# Substitutions in a nanobody against a mycobacterial thioesterase

An exposed β-strand edge offers backbone groups for hydrogen bonding, while a neighbouring helix mixes hydrophobic side chains with charged ones. This site, on a thioesterase from Mycobacteriaceae, has both. A binder must cover the hydrophobic surface without stranding polar groups that would otherwise pair with water.

Target sequence: MSGYWKAVEVAIPVNMHPVHINSFVTAEIHMLARRAGETVADVRIGAPREPRGDFIAWSASYLPARQMIPA

Starting nanobody: QVQLQESGGGLVQAGGSLRLSCAVSGSTFEDYSMGWYRQAPGKQREFVASILLSGSTTYRDSVKGRFTISRDNAKNTVYLQMNSLKPEDTAVYYCNALESVRPIGSPAGEYWGQGTQVTVSS

Co-folded model of the target and the binder:
């Protein structure tokens, strides 16, 4: 199943320093994909959504790779 | 149904330490970012610490270097080690679980524990 992007939202605490947002969003997506048996070929980070309490949902998408990477 | 159970609160003298625990049941623990929040009487709840799926941690500035959040996925438990406690740390501490990554348009899954009281005497 090559070539299509999965659209997601990633929840990030509102107190997280903005300089770290991209790396944290990317890392959370890699962890989710890994547990689903996928590796991540690419990540695109979109806009933050309106804050809800103590977190902000960031729009993002990722492109899964076809093959698992052995440990 | 996701359930969160805090423990480890109590009364401690300033400069002392406590370890809070939050056991999670009813769902796949590894899908959640875990956090600790606190609320003192008459104040708004405030963020204390979180640990993301990736293991990355984030702390409120006033607790950095004194508090450590950690998770044990095998025991479905998150911890808050609180050292060098100060009277201003007195609050009810709440565990929080939040679905970190979800499909666009899905409802957010967020769950709270009942809270555990931490009292730091001078």

All structures and binding changes here are computational predictions, with no experimental observation behind them. Numbering is sequential along each chain and follows no antibody scheme.

At the outset, the nanobody's CDR3 loop pairs with the target strand from Ala7 to Ala11, and CDR2 lies against the target helix around Glu28. CDR1 meets target Arg35, while the framework reaches target Asn15 and Asp54. Every substitution is in the nanobody, and each mutant is compared with the best so far, called the working design.

Mutant 1. Two CDR2 substitutions come together, p.Ser50Leu and p.Leu53Lys. Ser50 grazes target Pro13, while Leu53 rests on target Glu28 and Met31 and hydrogen-bonds to Glu28 through its backbone. Computed binding goes down sharply, and the starting design stays. No reliable bound structure emerges. Crowding at 50 or a charge on the hydrophobic contact at 53 could be responsible, but the two cannot be separated.

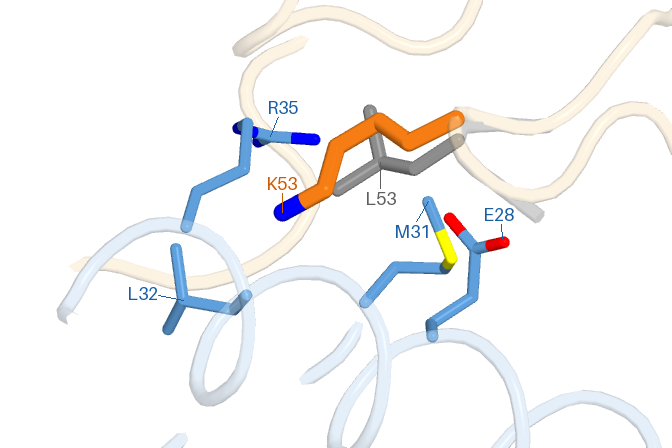
The p.Leu53Lys variant is laid onto the earlier design's pose near target Glu28, Met31 and Leu32, with the old side chain gray, the new one orange and target residues blue. Dashes in these pictures mark polar contacts in a single prediction; some don't hold up in repeat predictions, and the text doesn't count them.

Mutant 2. In CDR3, p.Pro103Phe replaces a proline that only brushes target Ala7 and Val8. Computed binding goes down, and proline is retained. The mutant's placement is uncertain. Proline restricts the backbone, so it may help by shaping the loop for strand pairing.

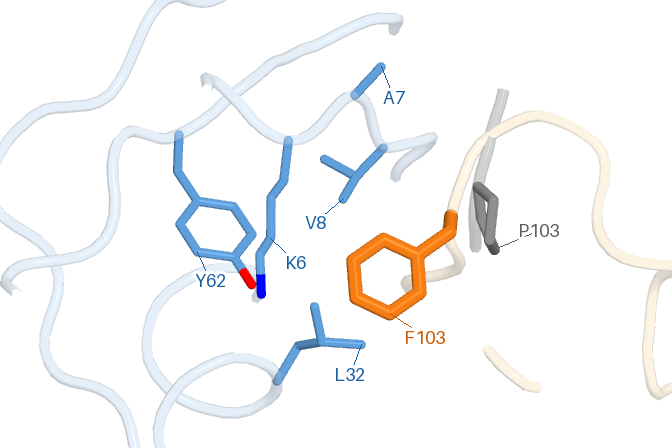
The p.Pro103Phe substitution is shown with target Ala7, Val8 and Leu32.

Mutant 3. The substitution p.Ser54Ala removes a CDR2 hydroxyl. Ser54 sits against target Ala27 and hydrogen-bonds to target Glu28 through both backbone and side chain. Computed binding goes up, and Ala54 enters the working design. Alanine keeps the packing and the backbone bond. The lost hydrogen bond may have been worth less than the cost of stripping water from the hydroxyl.

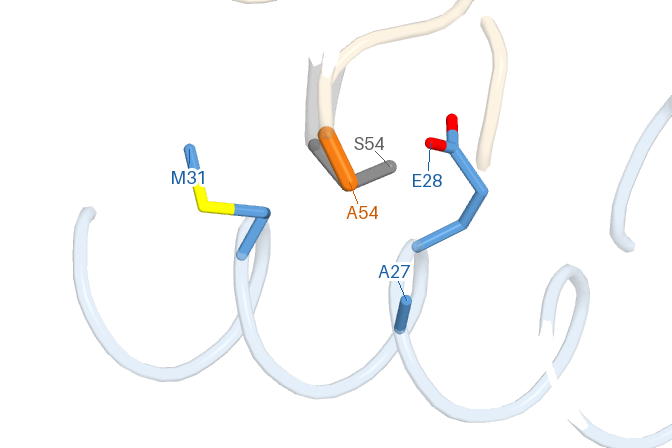
The p.Ser54Ala substitution is shown with target Ala27, Glu28 and Met31.

Mutant 4. Next door, p.Leu53Ile moves the branch point of the side chain lying on target Glu28 and Met31. Computed binding goes up, so Ile53 is carried forward. It keeps the backbone bond to Glu28 and also reaches target Leu32. Binder Leu52 gains target Met16, while binder Phe47 loses target Asp54. The β-branched shape probably fits this hydrophobic stretch of helix better.

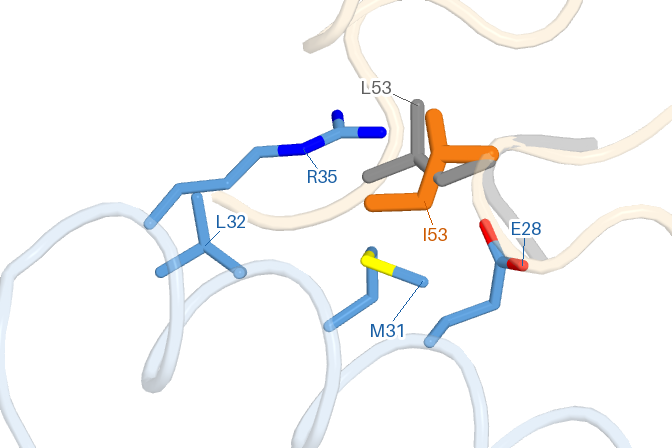
The p.Leu53Ile substitution is shown with target Glu28, Met31, Leu32 and Arg35.

Mutant 5. With p.Thr58Ser, a CDR2 residue resting on target Met16 loses a methyl group. The change is adopted, because computed binding goes up. Ser58 still touches Met16 and adds a hydrogen bond to the backbone of target Asn15. Without the methyl, the hydroxyl may be freer to turn toward that loop.

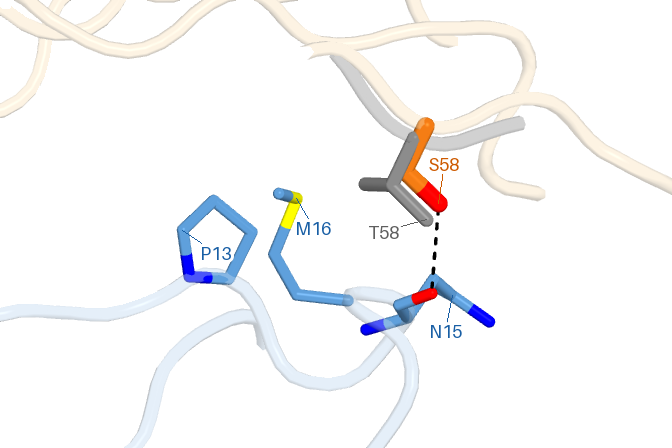
The p.Thr58Ser substitution is shown with target Pro13, Asn15 and Met16.

Mutant 6. This mutant combines p.Leu52Met and p.Ala54Gly. Leu52 nestles among target Pro13, Met16, Phe24 and Glu28, and Ala54 meets target Ala27 and Glu28. Computed binding goes down steeply, and neither change is kept. The complex cannot be modelled with confidence. Both substitutions add flexibility and might loosen CDR2, though their separate effects are unknown.

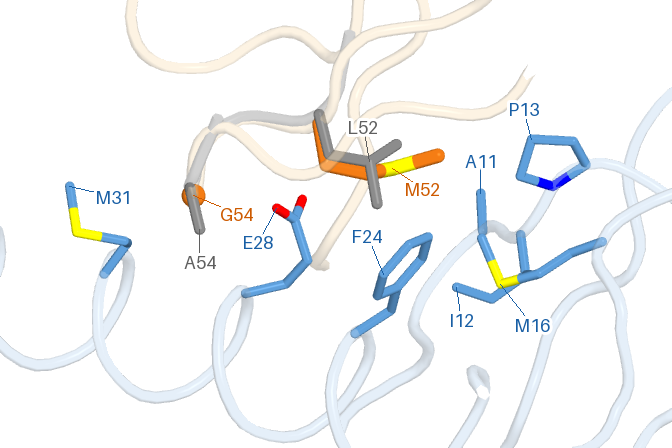
The p.Leu52Met and p.Ala54Gly substitutions are shown with target Pro13, Met16, Phe24 and Glu28.

Mutant 7. In CDR1, p.Glu30Gln neutralizes a residue that lies against target Arg35 and hydrogen-bonds to it through the backbone. Computed binding holds about level, so Glu30 stays. Glutamine keeps the packing but loses the bond. The charge at 30 may matter little because binder Asp31 supplies the salt bridge to Arg35.

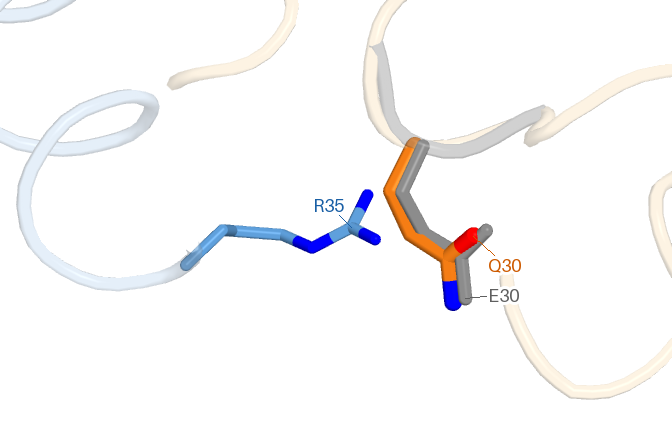
The p.Glu30Gln substitution is shown with target Arg35.

Mutant 8. The CDR2 substitution p.Thr57Ile alters a residue in marginal contact with target Met16. There is no appreciable change in computed binding, and Thr57 remains. Isoleucine makes the same glancing contact, so its added hydrophobic surface probably finds nothing to cover.

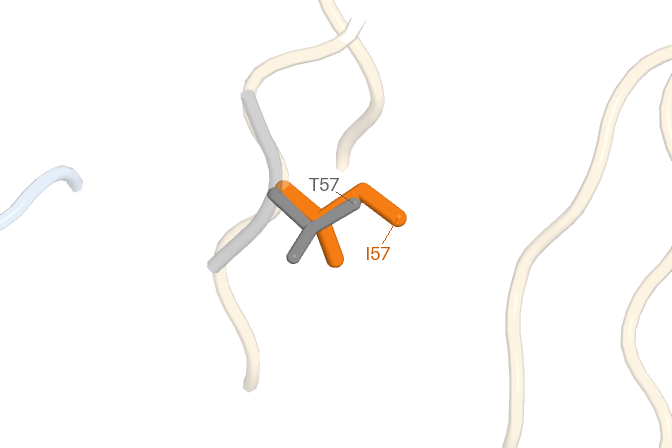
The p.Thr57Ile substitution is shown, with no target residue near enough to be drawn.

Mutant 9. Here p.Ser50Phe puts a ring in place of a serine that skims target Pro13 and Met16. Computed binding goes down, and the serine is kept. Phe50 does pack against target Pro13 and Phe55, and binder Tyr37 gains a hydrogen bond to target Asp54. However, binder Arg45 loses its salt bridge to Asp54, binder Leu52 leaves target Phe24, and binder Ser58 trades the backbone of target Asn15 for its side chain. The bulk seems to disturb the surrounding fit.

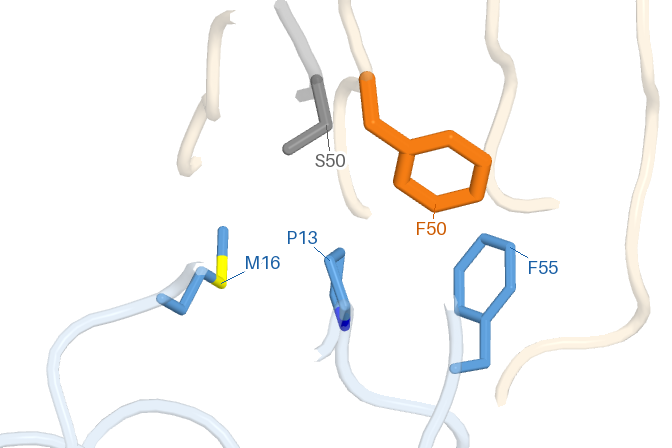
The p.Ser50Phe substitution is shown with target Pro13, Met16 and Phe55.

Mutant 10. In CDR3, p.Ser100Leu replaces a residue that pairs backbone to backbone with target Ala11 and hydrogen-bonds to target Glu28. Computed binding goes down by a large margin, so Ser100 stays. No dependable pose is found. Leucine cannot supply the side-chain hydrogen bond and is probably too large for the space between strand and helix.

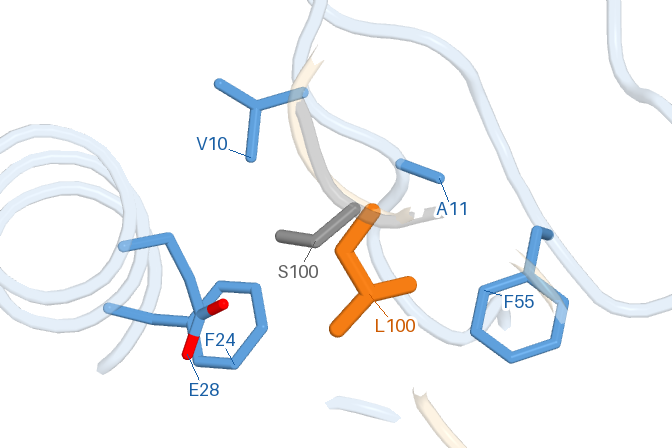
The p.Ser100Leu substitution is shown with target Val10, Ala11, Phe24 and Glu28.

Mutant 11. The substitution p.Ser56Ile enlarges a CDR2 residue resting on target Phe24. Computed binding goes down, leaving the working design as it is. Ile56 touches both target Met16 and Phe24, and binder Ser58 and Phe47 shift their contacts. As in mutant 9, binder Leu52 loses Phe24 and binder Arg45 loses its salt bridge. The larger residue may gain its contacts at its neighbours' expense.

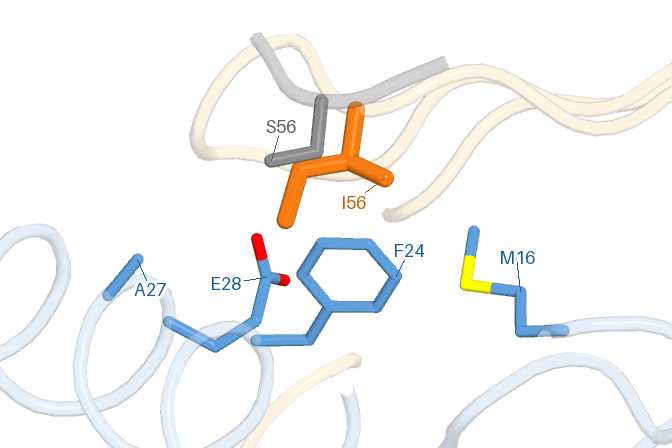
The p.Ser56Ile substitution is shown with target Met16, Phe24, Ala27 and Glu28.

Mutant 12. CDR3 receives p.Ile104Ala and p.Gly109Glu. Ile104 pairs with the backbone of target Ala7 and lies across Ala7, Val8 and Glu9, whereas Gly109 has no persistent target contact. Computed binding goes up, and both substitutions join the working design. Ala104 keeps the backbone bond but packs against Ala7 alone, and Glu109 forms no lasting contact. The contacts do not explain the gain, and neither substitution can be credited separately.

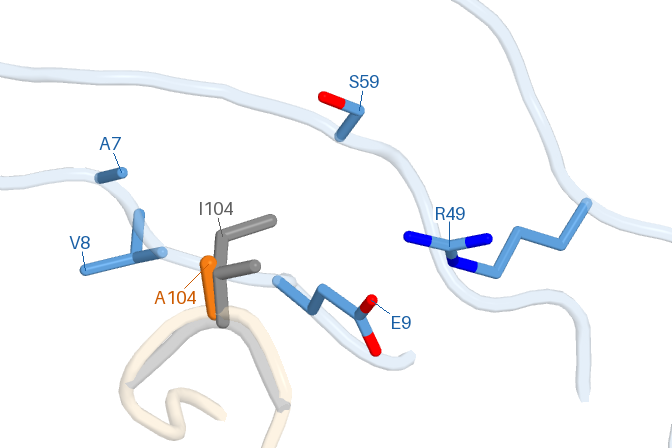
The p.Ile104Ala substitution is shown with target Ala7, Val8 and Glu9.

Mutant 13. With p.Val101Asp, a carboxylate replaces the CDR3 side chain tucked among target Val8, Val10, Glu28 and Leu32. Computed binding goes down heavily, and valine is retained. The mutant has no trustworthy bound arrangement. Burying a charge among hydrophobic groups, beside another acid, is likely to be costly.

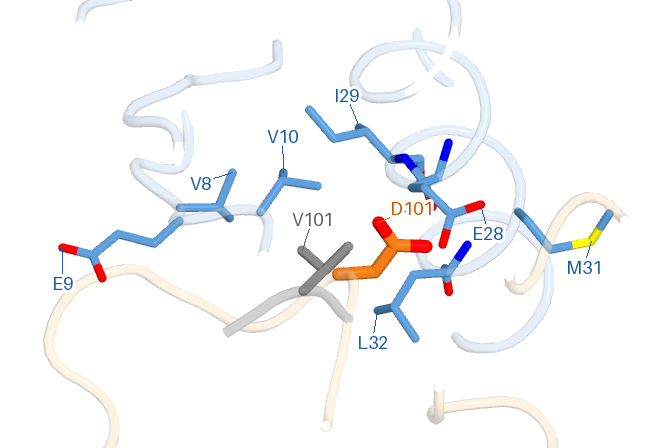
The p.Val101Asp variant is laid onto the earlier design's pose with target Val8, Val10, Glu28 and Leu32.

Mutant 14. This mutant pairs p.Ser50Arg with p.Ala104Tyr. Ser50 now rests on target Pro13, and Ala104 packs and hydrogen-bonds at target Ala7. Computed binding goes down, so both are set aside. Tyr104 keeps the backbone bond and adds target Val8, Glu9 and Ser59. Arg50 reaches target Phe55, which binder Ala108 loses. Binder Leu52 again leaves target Phe24, and binder Ser58 loses the backbone of target Asn15. The resemblance to mutant 9 suggests crowding at 50, although the tyrosine may contribute.

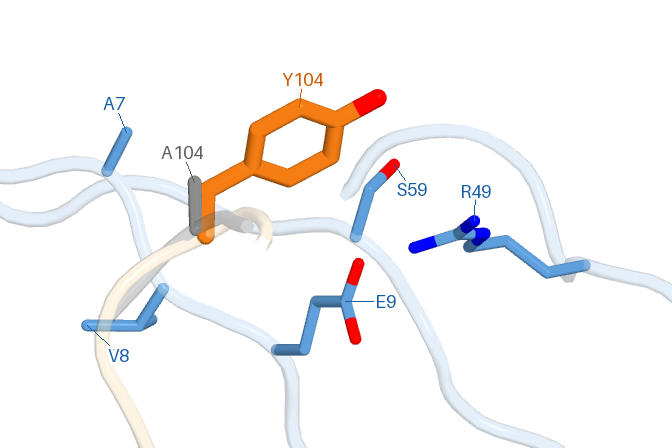
The p.Ala104Tyr substitution is shown with target Ala7, Val8, Glu9 and Ser59.

Mutant 15. The substitutions are p.Ser33Arg in CDR1 and p.Ser100Trp in CDR3. Ser33 lightly touches target Glu28, while Ser100 hydrogen-bonds to target Ala11 and Glu28. A large drop in computed binding leaves both serines in place. No convincing complex is predicted. Tryptophan plausibly fits no better than leucine at 100, but the arginine's share is unknown.

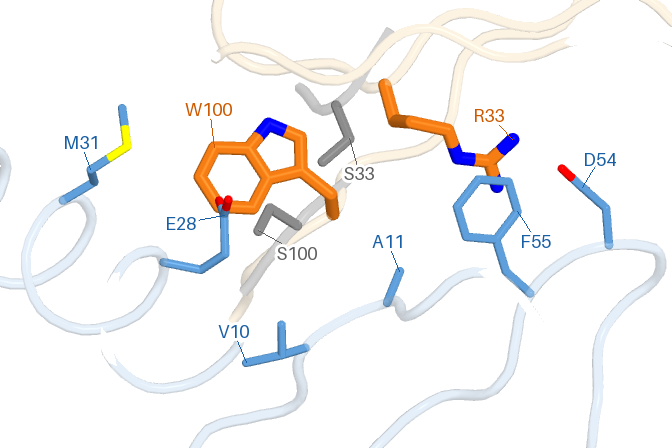
The p.Ser100Trp and p.Ser33Arg substitutions are shown with target Val10, Ala11, Glu28 and Phe55.

Mutant 16. In CDR2, p.Ser58Asn replaces the serine that touches target Met16 and bonds to the backbone of target Asn15. Computed binding is essentially unchanged, and Ser58 stays. Asparagine keeps both interactions and adds packing and a hydrogen bond with target His17. Those additions may only repay the cost of desolvating and ordering the amide.

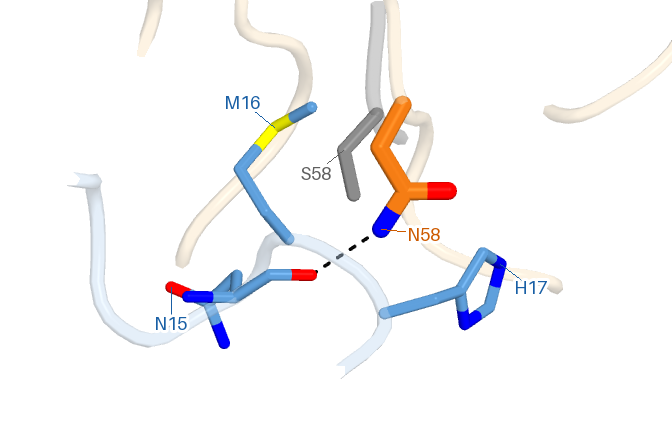
The p.Ser58Asn substitution is shown with target Asn15, Met16 and His17.

The best design overall is mutant 12, carrying p.Leu53Ile, p.Ser54Ala, p.Thr58Ser, p.Ile104Ala and p.Gly109Glu. Its computed binding is far above that of the starting design, and its interface is predicted with confidence.

Final nanobody: QVQLQESGGGLVQAGGSLRLSCAVSGSTFEDYSMGWYRQAPGKQREFVASILIAGSTSYRDSVKGRFTISRDNAKNTVYLQMNSLKPEDTAVYYCNALESVRPAGSPAEEYWGQGTQVTVSS

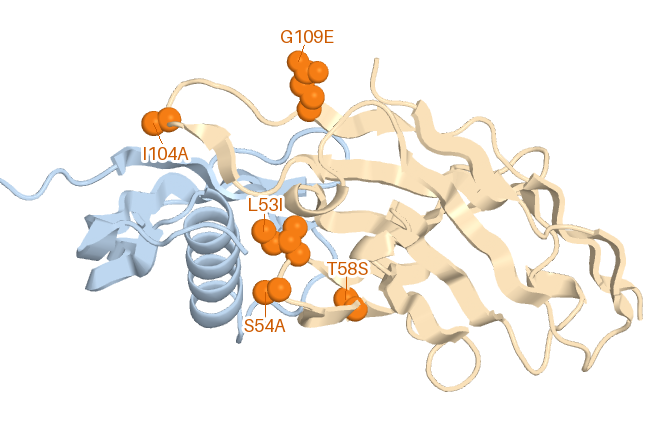
The whole final complex is shown with the target pale blue, the binder pale orange and the side chains that differ from the start as orange spheres.

Along the target's strand, the predictions favor a CDR3 whose residues 100, 102 and 104 pair with the backbone of target Ala11, Glu9 and Ala7. They favor a small hydrogen-bonding serine at binder position 100, a hydrophobic valine at 101 and proline at 103. Alanine suffices at 104, at least alongside Glu109.

Against the helix and adjoining loop, they favor hydrophobic binder residues Leu52, Ile53 and Ala54, with serine or asparagine at 58 to meet the backbone of target Asn15. Binder Asp31 pairs with target Arg35, and binder Leu98 covers target Ala11, Pro13 and Phe55, though neither is varied here. Binder positions 30 and 57 tolerate the changes tried.

The predictions disfavor bulk at binder positions 50, 56 and 100, a negative charge at 101, and loosening 52 and 54 together. At this site, a larger side chain that touches more of the target tends not to raise computed binding, especially when its neighbours lose contacts of their own.